Mutating a minibinder against Prevotella prephenate dehydratase

The starting design is a helical minibinder of 83 residues, and the prediction finds no reliable way to seat it on its target, prephenate dehydratase from an unclassified Prevotella. All structures and binding outcomes here are computational estimates, and none has been measured.

Target sequence, possibly a single domain of the enzyme: MCDPWNADSLRDLHQVDKASLVFAVPHEEGQLSQILSIFSFYKINLTKIQSLPIIGREWEYLFYVDVTYNDYIRYRQSIDAVRPLTKALKILGEYVAKN

Starting binder sequence: SNEEERERARRIIRMAIEALEVAFRMNRRQLARIARFALNMFERHGIEEKANYVREFLEKLRRAESEEEIRRLFEELMRKLRA

The predicted pose of the binder on its target:
């Protein structure tokens, strides 16, 4: 008997290949380029990057980033490597890229 | 103040240059994506002359047919952004 709940959940967990992230970058020089270099090292592909100024924090930017990846463990390692370069990093969601 | 605004613009331009240098070493698609990010930053902060340079670069990059052409376009953009 096929359990559609269980089978779909296992497949989604092992098949996620896209994530949306948000993080704040301090106004120190080189932070964005360091983050991009880390993503490149871990073979994380950016599909969207957008920044907004933070009201009341003139030298700090909030970044919204969509990424794709082919190795979930490597992607999570990249998050661990990037987090210390940010003030706040949040994974907004992890998804299966459509088609 | 005016000096703070000029300092902010200099930091934004430097950040864009550094990000573009990394993206150029990645691939064409990432270079285009980071260039569009730089364009949006320049537009938001009123850095219109350099925004125009990035806009022109993106148009030429879309039609570029060789890695050598992309390298020349990139080098020209960097020169204009650094000026």

Each mutant is made from the parent, the best binder so far, and is compared with it.

Mutant 1. I34L scores below the parent. Moving the side-chain branch at this position in binder helix 2 leaves the design without a dependable pose, so no contacts explain the drop. Ile34 stays.

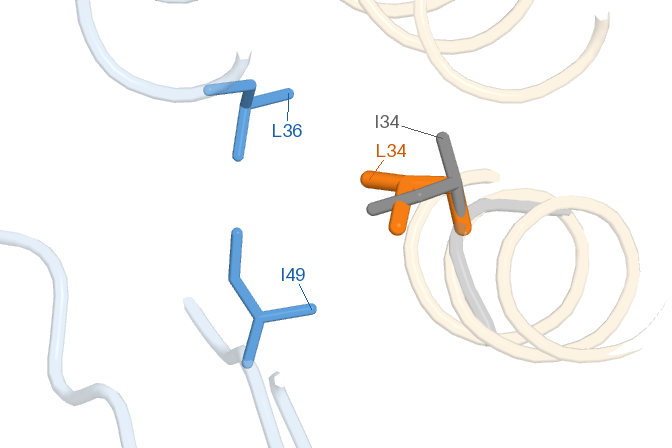
I34L beside target Leu36 and Ile49, with the old side chain in gray, the new one in orange and target residues in blue. Only one of the repeated predictions is pictured each time, with dashes for its possible hydrogen bonds; some don't hold up in repeat predictions, and the text doesn't count them.

Mutant 2. I12V with M26T also comes in below the parent. Both mutations shorten hydrophobic side chains in helix 1, but the binder's placement remains uncertain and the loss cannot be traced to either. Neither is kept.

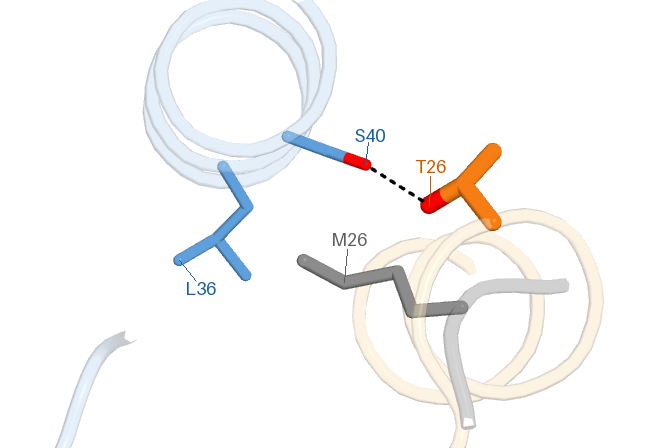
M26T with target Leu36 and Ser40.

Mutant 3. E18K and R44K together score below the parent. The first reverses a charge in helix 1, and the second trades a guanidinium group for an amine in helix 2. There is still no trustworthy interface to interpret, and the starting design remains the parent.

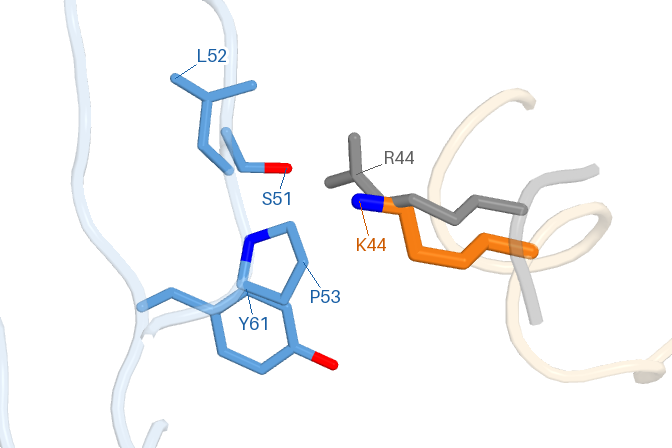
R44K with target Ser51, Leu52, Pro53 and Tyr61.

Mutant 4. A16M scores above the parent and replaces it. The binder now takes a defined position on the target, although Met16, in helix 1, only grazes target Leu32. So light a contact hardly explains the gain. The longer side chain may instead help the binder's own helices pack.

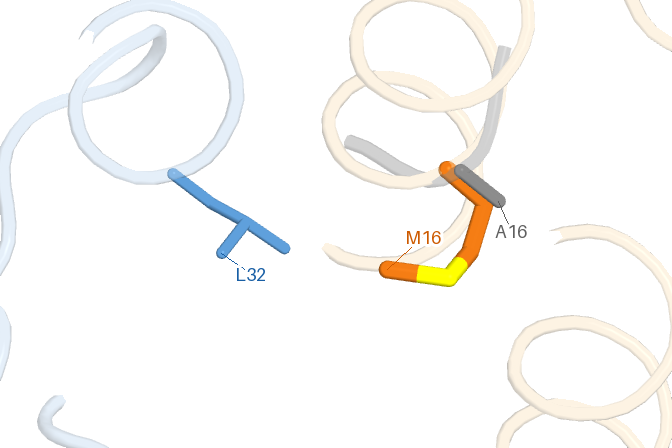
A16M with target Leu32.

Mutant 5. R11E with R33P falls far below the parent. In the parent, binder Arg11 lies against target Trp59, while binder Arg33 rests on target Leu46 and Thr47 and hydrogen-bonds to their backbone. The mutant has no settled pose and is dropped. Proline probably distorts helix 2 and cannot make those bonds, but the charge reversal may also contribute.

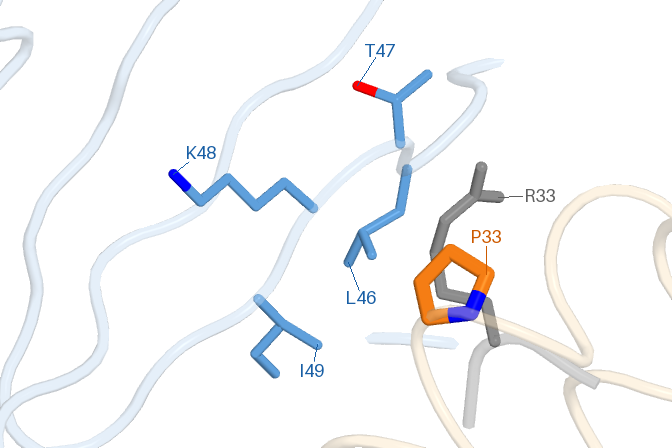
R33P with target Leu46, Thr47, Lys48 and Ile49.

Mutant 6. M26I with R33L scores far above the parent, and both are carried forward. Binder Ile26 keeps methionine's contact with target Ser40 but gives up target Leu36. Binder Leu33 loses arginine's hydrogen bonds, stays against target Leu46 and Thr47, and adds target Ile49. Elsewhere, binder Glu7 eases away from target Trp59. A nonpolar side chain plausibly suits the leucine and isoleucine of this target strand, though the gain belongs to the pair.

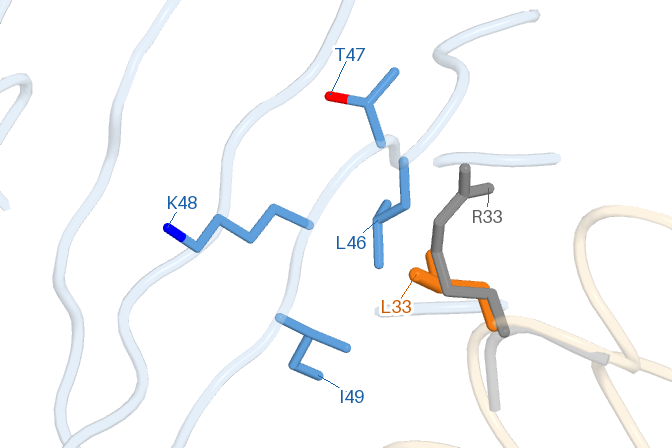
R33L with target Leu46, Thr47, Lys48 and Ile49.

Mutant 7. E4Y with E7N scores about level with the parent. Both glutamates, early in binder helix 1, only brush target Trp59. The new Tyr4 settles against that tryptophan, while Asn7 holds no lasting contact. The added aromatic packing brings no net benefit in this pair, and the parent stands.

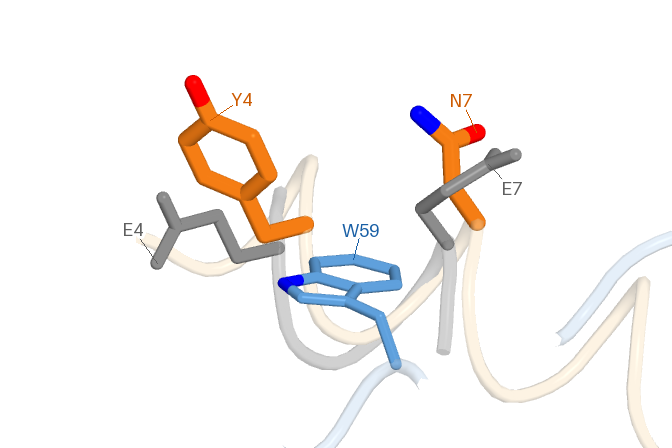
E4Y and E7N with target Trp59.

Mutant 8. M16R with L33M lands far below the parent. Binder Met16 had skimmed target Leu32 and binder Leu33 had lain along the target strand, but the mutant cannot be placed reliably. A charge at position 16 may upset hydrophobic packing, or flexible methionine may fit the strand less well than leucine. Both are discarded.

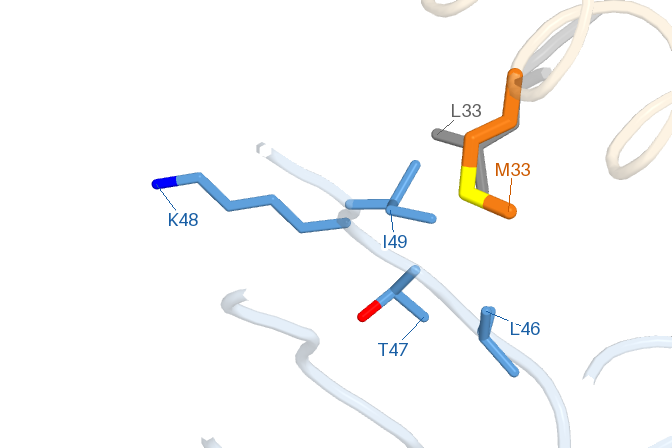
L33M with target Leu46, Thr47, Lys48 and Ile49.

Mutant 9. I34V, on its own, scores far below the parent. Binder Ile34 lightly touches target Leu36 and Ile49, whereas valine, one carbon smaller, reaches only Leu36. The penalty is large for so small a change in contact. Since leucine also lost here, both the size and the shape of isoleucine seem to matter, and it stays.

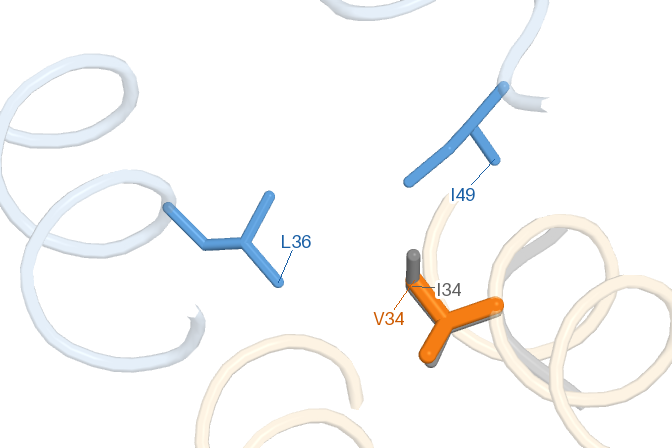
I34V with target Leu36 and Ile49.

Mutant 10. A19E drops the design far below the parent. Binder Ala19, in helix 1, sits just within reach of target Leu32, Ser33 and Leu36, and with glutamate there the defined pose disappears. The likely reason is that a larger, charged group finds neither room nor a partner on this largely hydrophobic helix face. Alanine is retained.

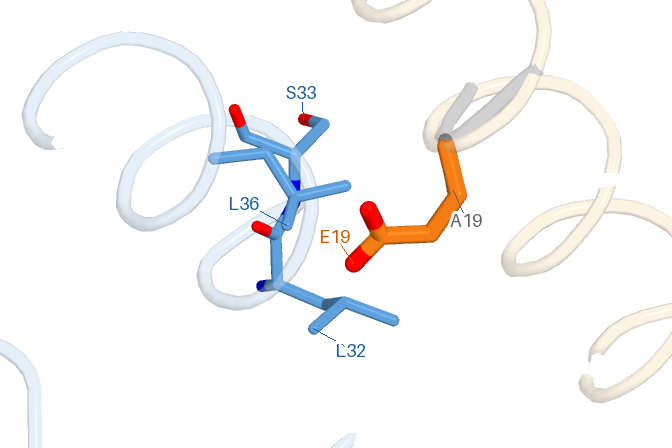
A19E laid onto the parent's pose, with target Leu32, Ser33 and Leu36.

Mutant 11. L33Y with F37W scores far below the parent. Binder Leu33 had covered target Leu46, Thr47 and Ile49, and Phe37, one helical turn along, had covered target Ile49, Gln50, Ser51 and Phe63. With both enlarged, no convincing pose remains. Crowding against the strand is a reasonable guess, and neither mutation is kept.

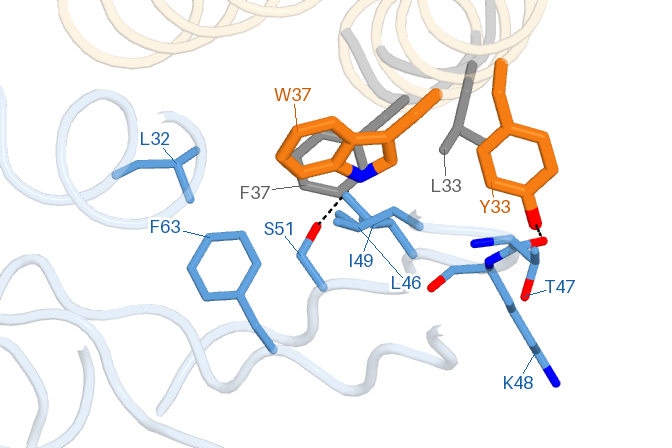
F37W and L33Y with target Leu32, Leu46, Thr47, Lys48, Ile49, Ser51 and Phe63.

Mutant 12. E4H with L33W ends up far below the parent and is set aside. Binder Glu4 had only a glancing contact with target Trp59, while Leu33 sat firmly on the target strand. The mutant's placement is uncertain. Position 4 accepted tyrosine in mutant 7, so the bulky tryptophan is the likelier cause, though it is not tested alone.

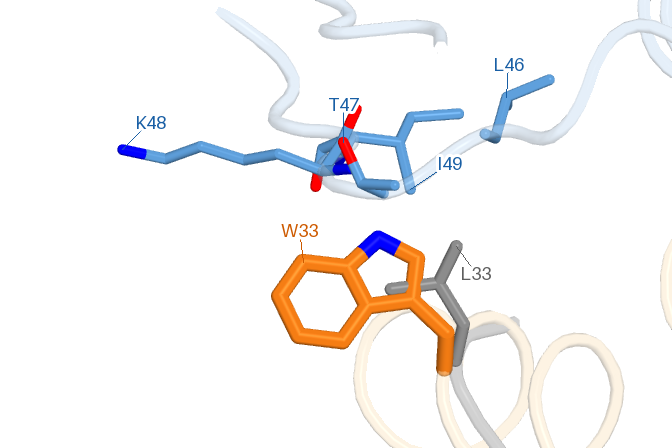
L33W with target Leu46, Thr47, Lys48 and Ile49.

Mutant 13. With R8Y and Q30H, the design scores far below the parent. Binder Arg8 had leaned on target Trp59, and binder Gln30, in helix 2, had hydrogen-bonded to the backbone of target Leu46. No clear pose survives. Histidine may lack the reach for that bond, or tyrosine may fit poorly beside the target loop. The parent is unchanged.

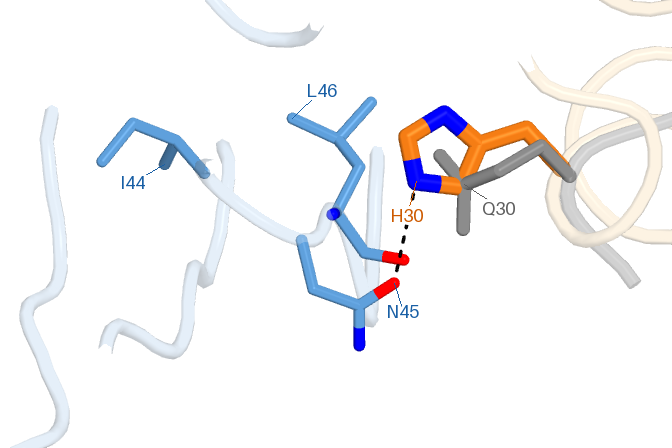
Q30H with target Ile44, Asn45 and Leu46.

Mutant 14. F37L with S66T scores above the parent and takes its place. Binder Leu37 keeps target Ile49, Gln50 and Phe63 while releasing Ser51. In helix 1, binder Arg8 and Ile12 now meet target His27, and Arg8 forms a salt bridge with target Glu58. Binder position 66, in a loop, has no persistent target contact before or after. This suggests that the smaller residue at 37 lets helix 1 seat more fully, although an effect of Thr66 cannot be excluded.

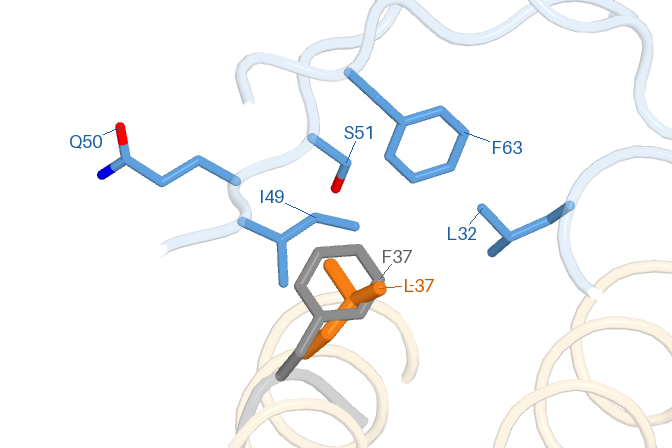
F37L with target Leu32, Ile49, Gln50, Ser51 and Phe63.

Mutant 15. R11H comes out roughly even with the parent. Binder Arg11 lies against target His27 and Trp59. Histidine keeps His27, hydrogen-bonds to its backbone and exchanges Trp59 for target Tyr61. Binder Ile12 and Met15 also move onto Tyr61, but Arg8 and Ile12 leave target His27, and Met15 leaves target Phe63. Gains and losses appear to cancel, and Arg11 stays.

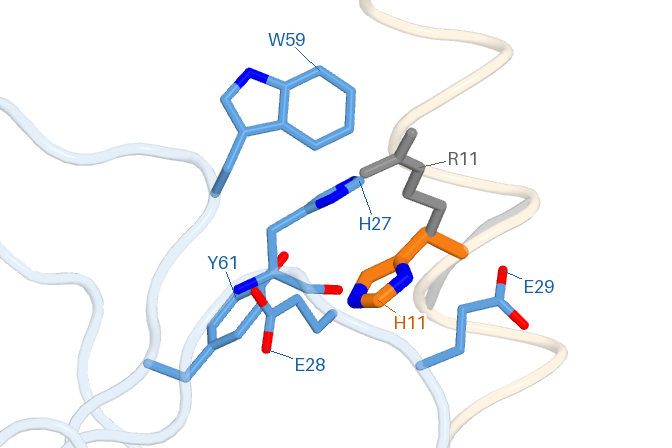
R11H with target His27, Glu28, Glu29, Trp59 and Tyr61.

Mutant 16. I34D with L37S scores far below the parent. Binder Ile34 had pressed on target Leu36, and binder Leu37 on target Ile49, Gln50 and Phe63. The mutant has no dependable pose, probably because a carboxylate and a small hydroxyl are poor cover for this mostly nonpolar patch. Both are dropped.

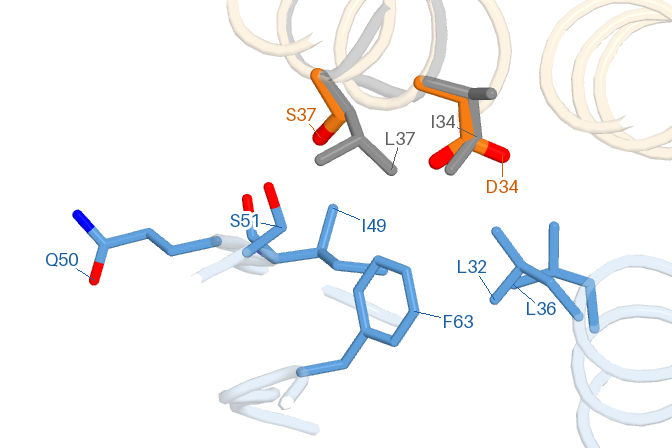
L37S and I34D laid onto the parent's pose, with target Leu32, Leu36, Ile49, Gln50, Ser51 and Phe63.

Mutant 17. L33Y with I34V falls below the parent and is not kept. Binder Tyr33 holds target Leu46 and Thr47 and hydrogen-bonds to the Thr47 backbone, but loses target Lys48 and Ile49. Binder Val34 scarcely reaches target Leu36. Binder Ile12 and Met15 gain target Tyr61 and Gln30 closes on target Leu46, while Arg8 leaves target His27 and both Arg8 and Arg11 leave target Trp59. Looser hydrophobic packing may outweigh the new contacts. Both mutations appeared in steeper losses on the previous parent, so their cost seems to depend on their surroundings.

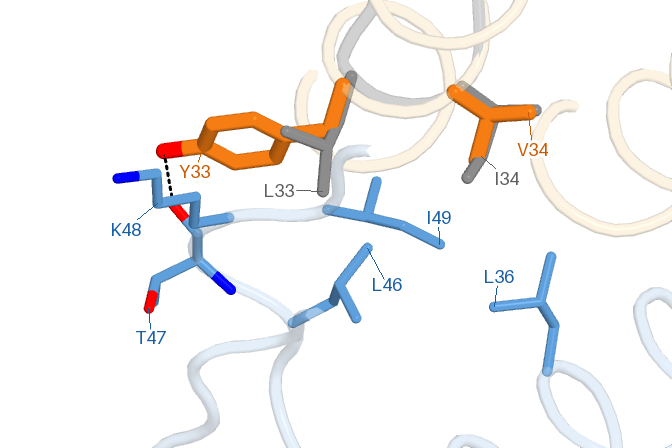
L33Y and I34V with target Leu36, Leu46, Thr47, Lys48 and Ile49.

Mutant 18. I26M with L37H scores far below the parent. Binder Met26 still meets target Ser40, and His37 keeps leucine's partners and adds target Ser51. Binder Gln30 and Ile34 gain packing on target Leu46 and Ile49 respectively, while Arg8, Met15 and Val22 lose target His27, Phe63 and Ser37 respectively. These exchanges do not clearly explain so large a drop. Burying polar histidine against target Ile49 and Phe63 may be costly, but its effect is not separated from that of Met26.

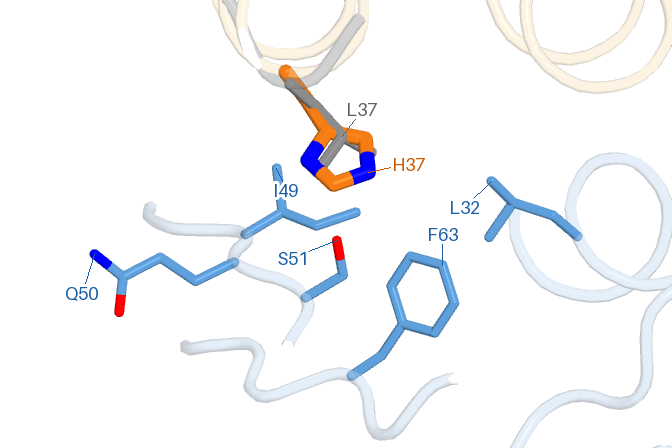
L37H with target Leu32, Ile49, Gln50, Ser51 and Phe63.

The best design is mutant 14, which carries A16M, M26I, R33L, F37L and S66T. It scores far above the starting design, and its interface is predicted with confidence.

Final binder sequence: SNEEERERARRIIRMMIEALEVAFRINRRQLALIARLALNMFERHGIEEKANYVREFLEKLRRAETEEEIRRLFEELMRKLRA

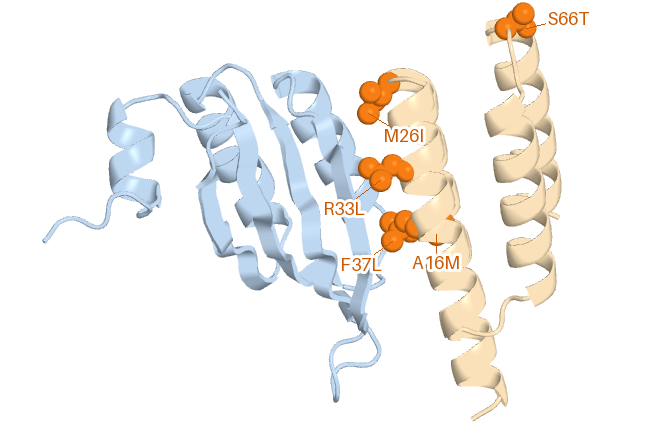
The whole final complex, with the target in pale blue, the binder in pale orange and side chains that differ from the start as orange spheres.

The predictions favor a binder that covers the hydrophobic patch formed by target Leu32, Leu36, Ile49 and Phe63 with moderately sized nonpolar side chains. On binder helix 2, these are Leu33 and Leu37 along the target strand and Ile34 against target Leu36. On helix 1, Met15, a small Ala19, Val22 and Ile26 follow the target helix, and Met16 helps despite little direct contact. Single mutations support the choices at 16, 19 and 34, while those at 26, 33 and 37 rest on pairs.

Around this core, the favored design makes more polar contacts, mostly not tested individually. Binder Arg8 and Arg11 lie on target His27 and Trp59, and Arg8 and Arg14 pair with target Glu58 and Glu29 respectively. Hydrogen bonds join binder Glu18 to target Gly30, Gln30 to target Asn45 and Leu46, Arg44 to target Ser51, and His45 to target Tyr61. Binder positions 4, 7 and 11 show some tolerance for change.

The predictions disfavor glutamate at binder position 19 and even close substitutes for Ile34. With the less certain evidence of paired mutations, they also disfavor arginine at 16, proline or large aromatics at 33, and tryptophan or polar side chains at 37. A close nonpolar fit appears to do more for predicted binding than added bulk or an extra hydrogen bond.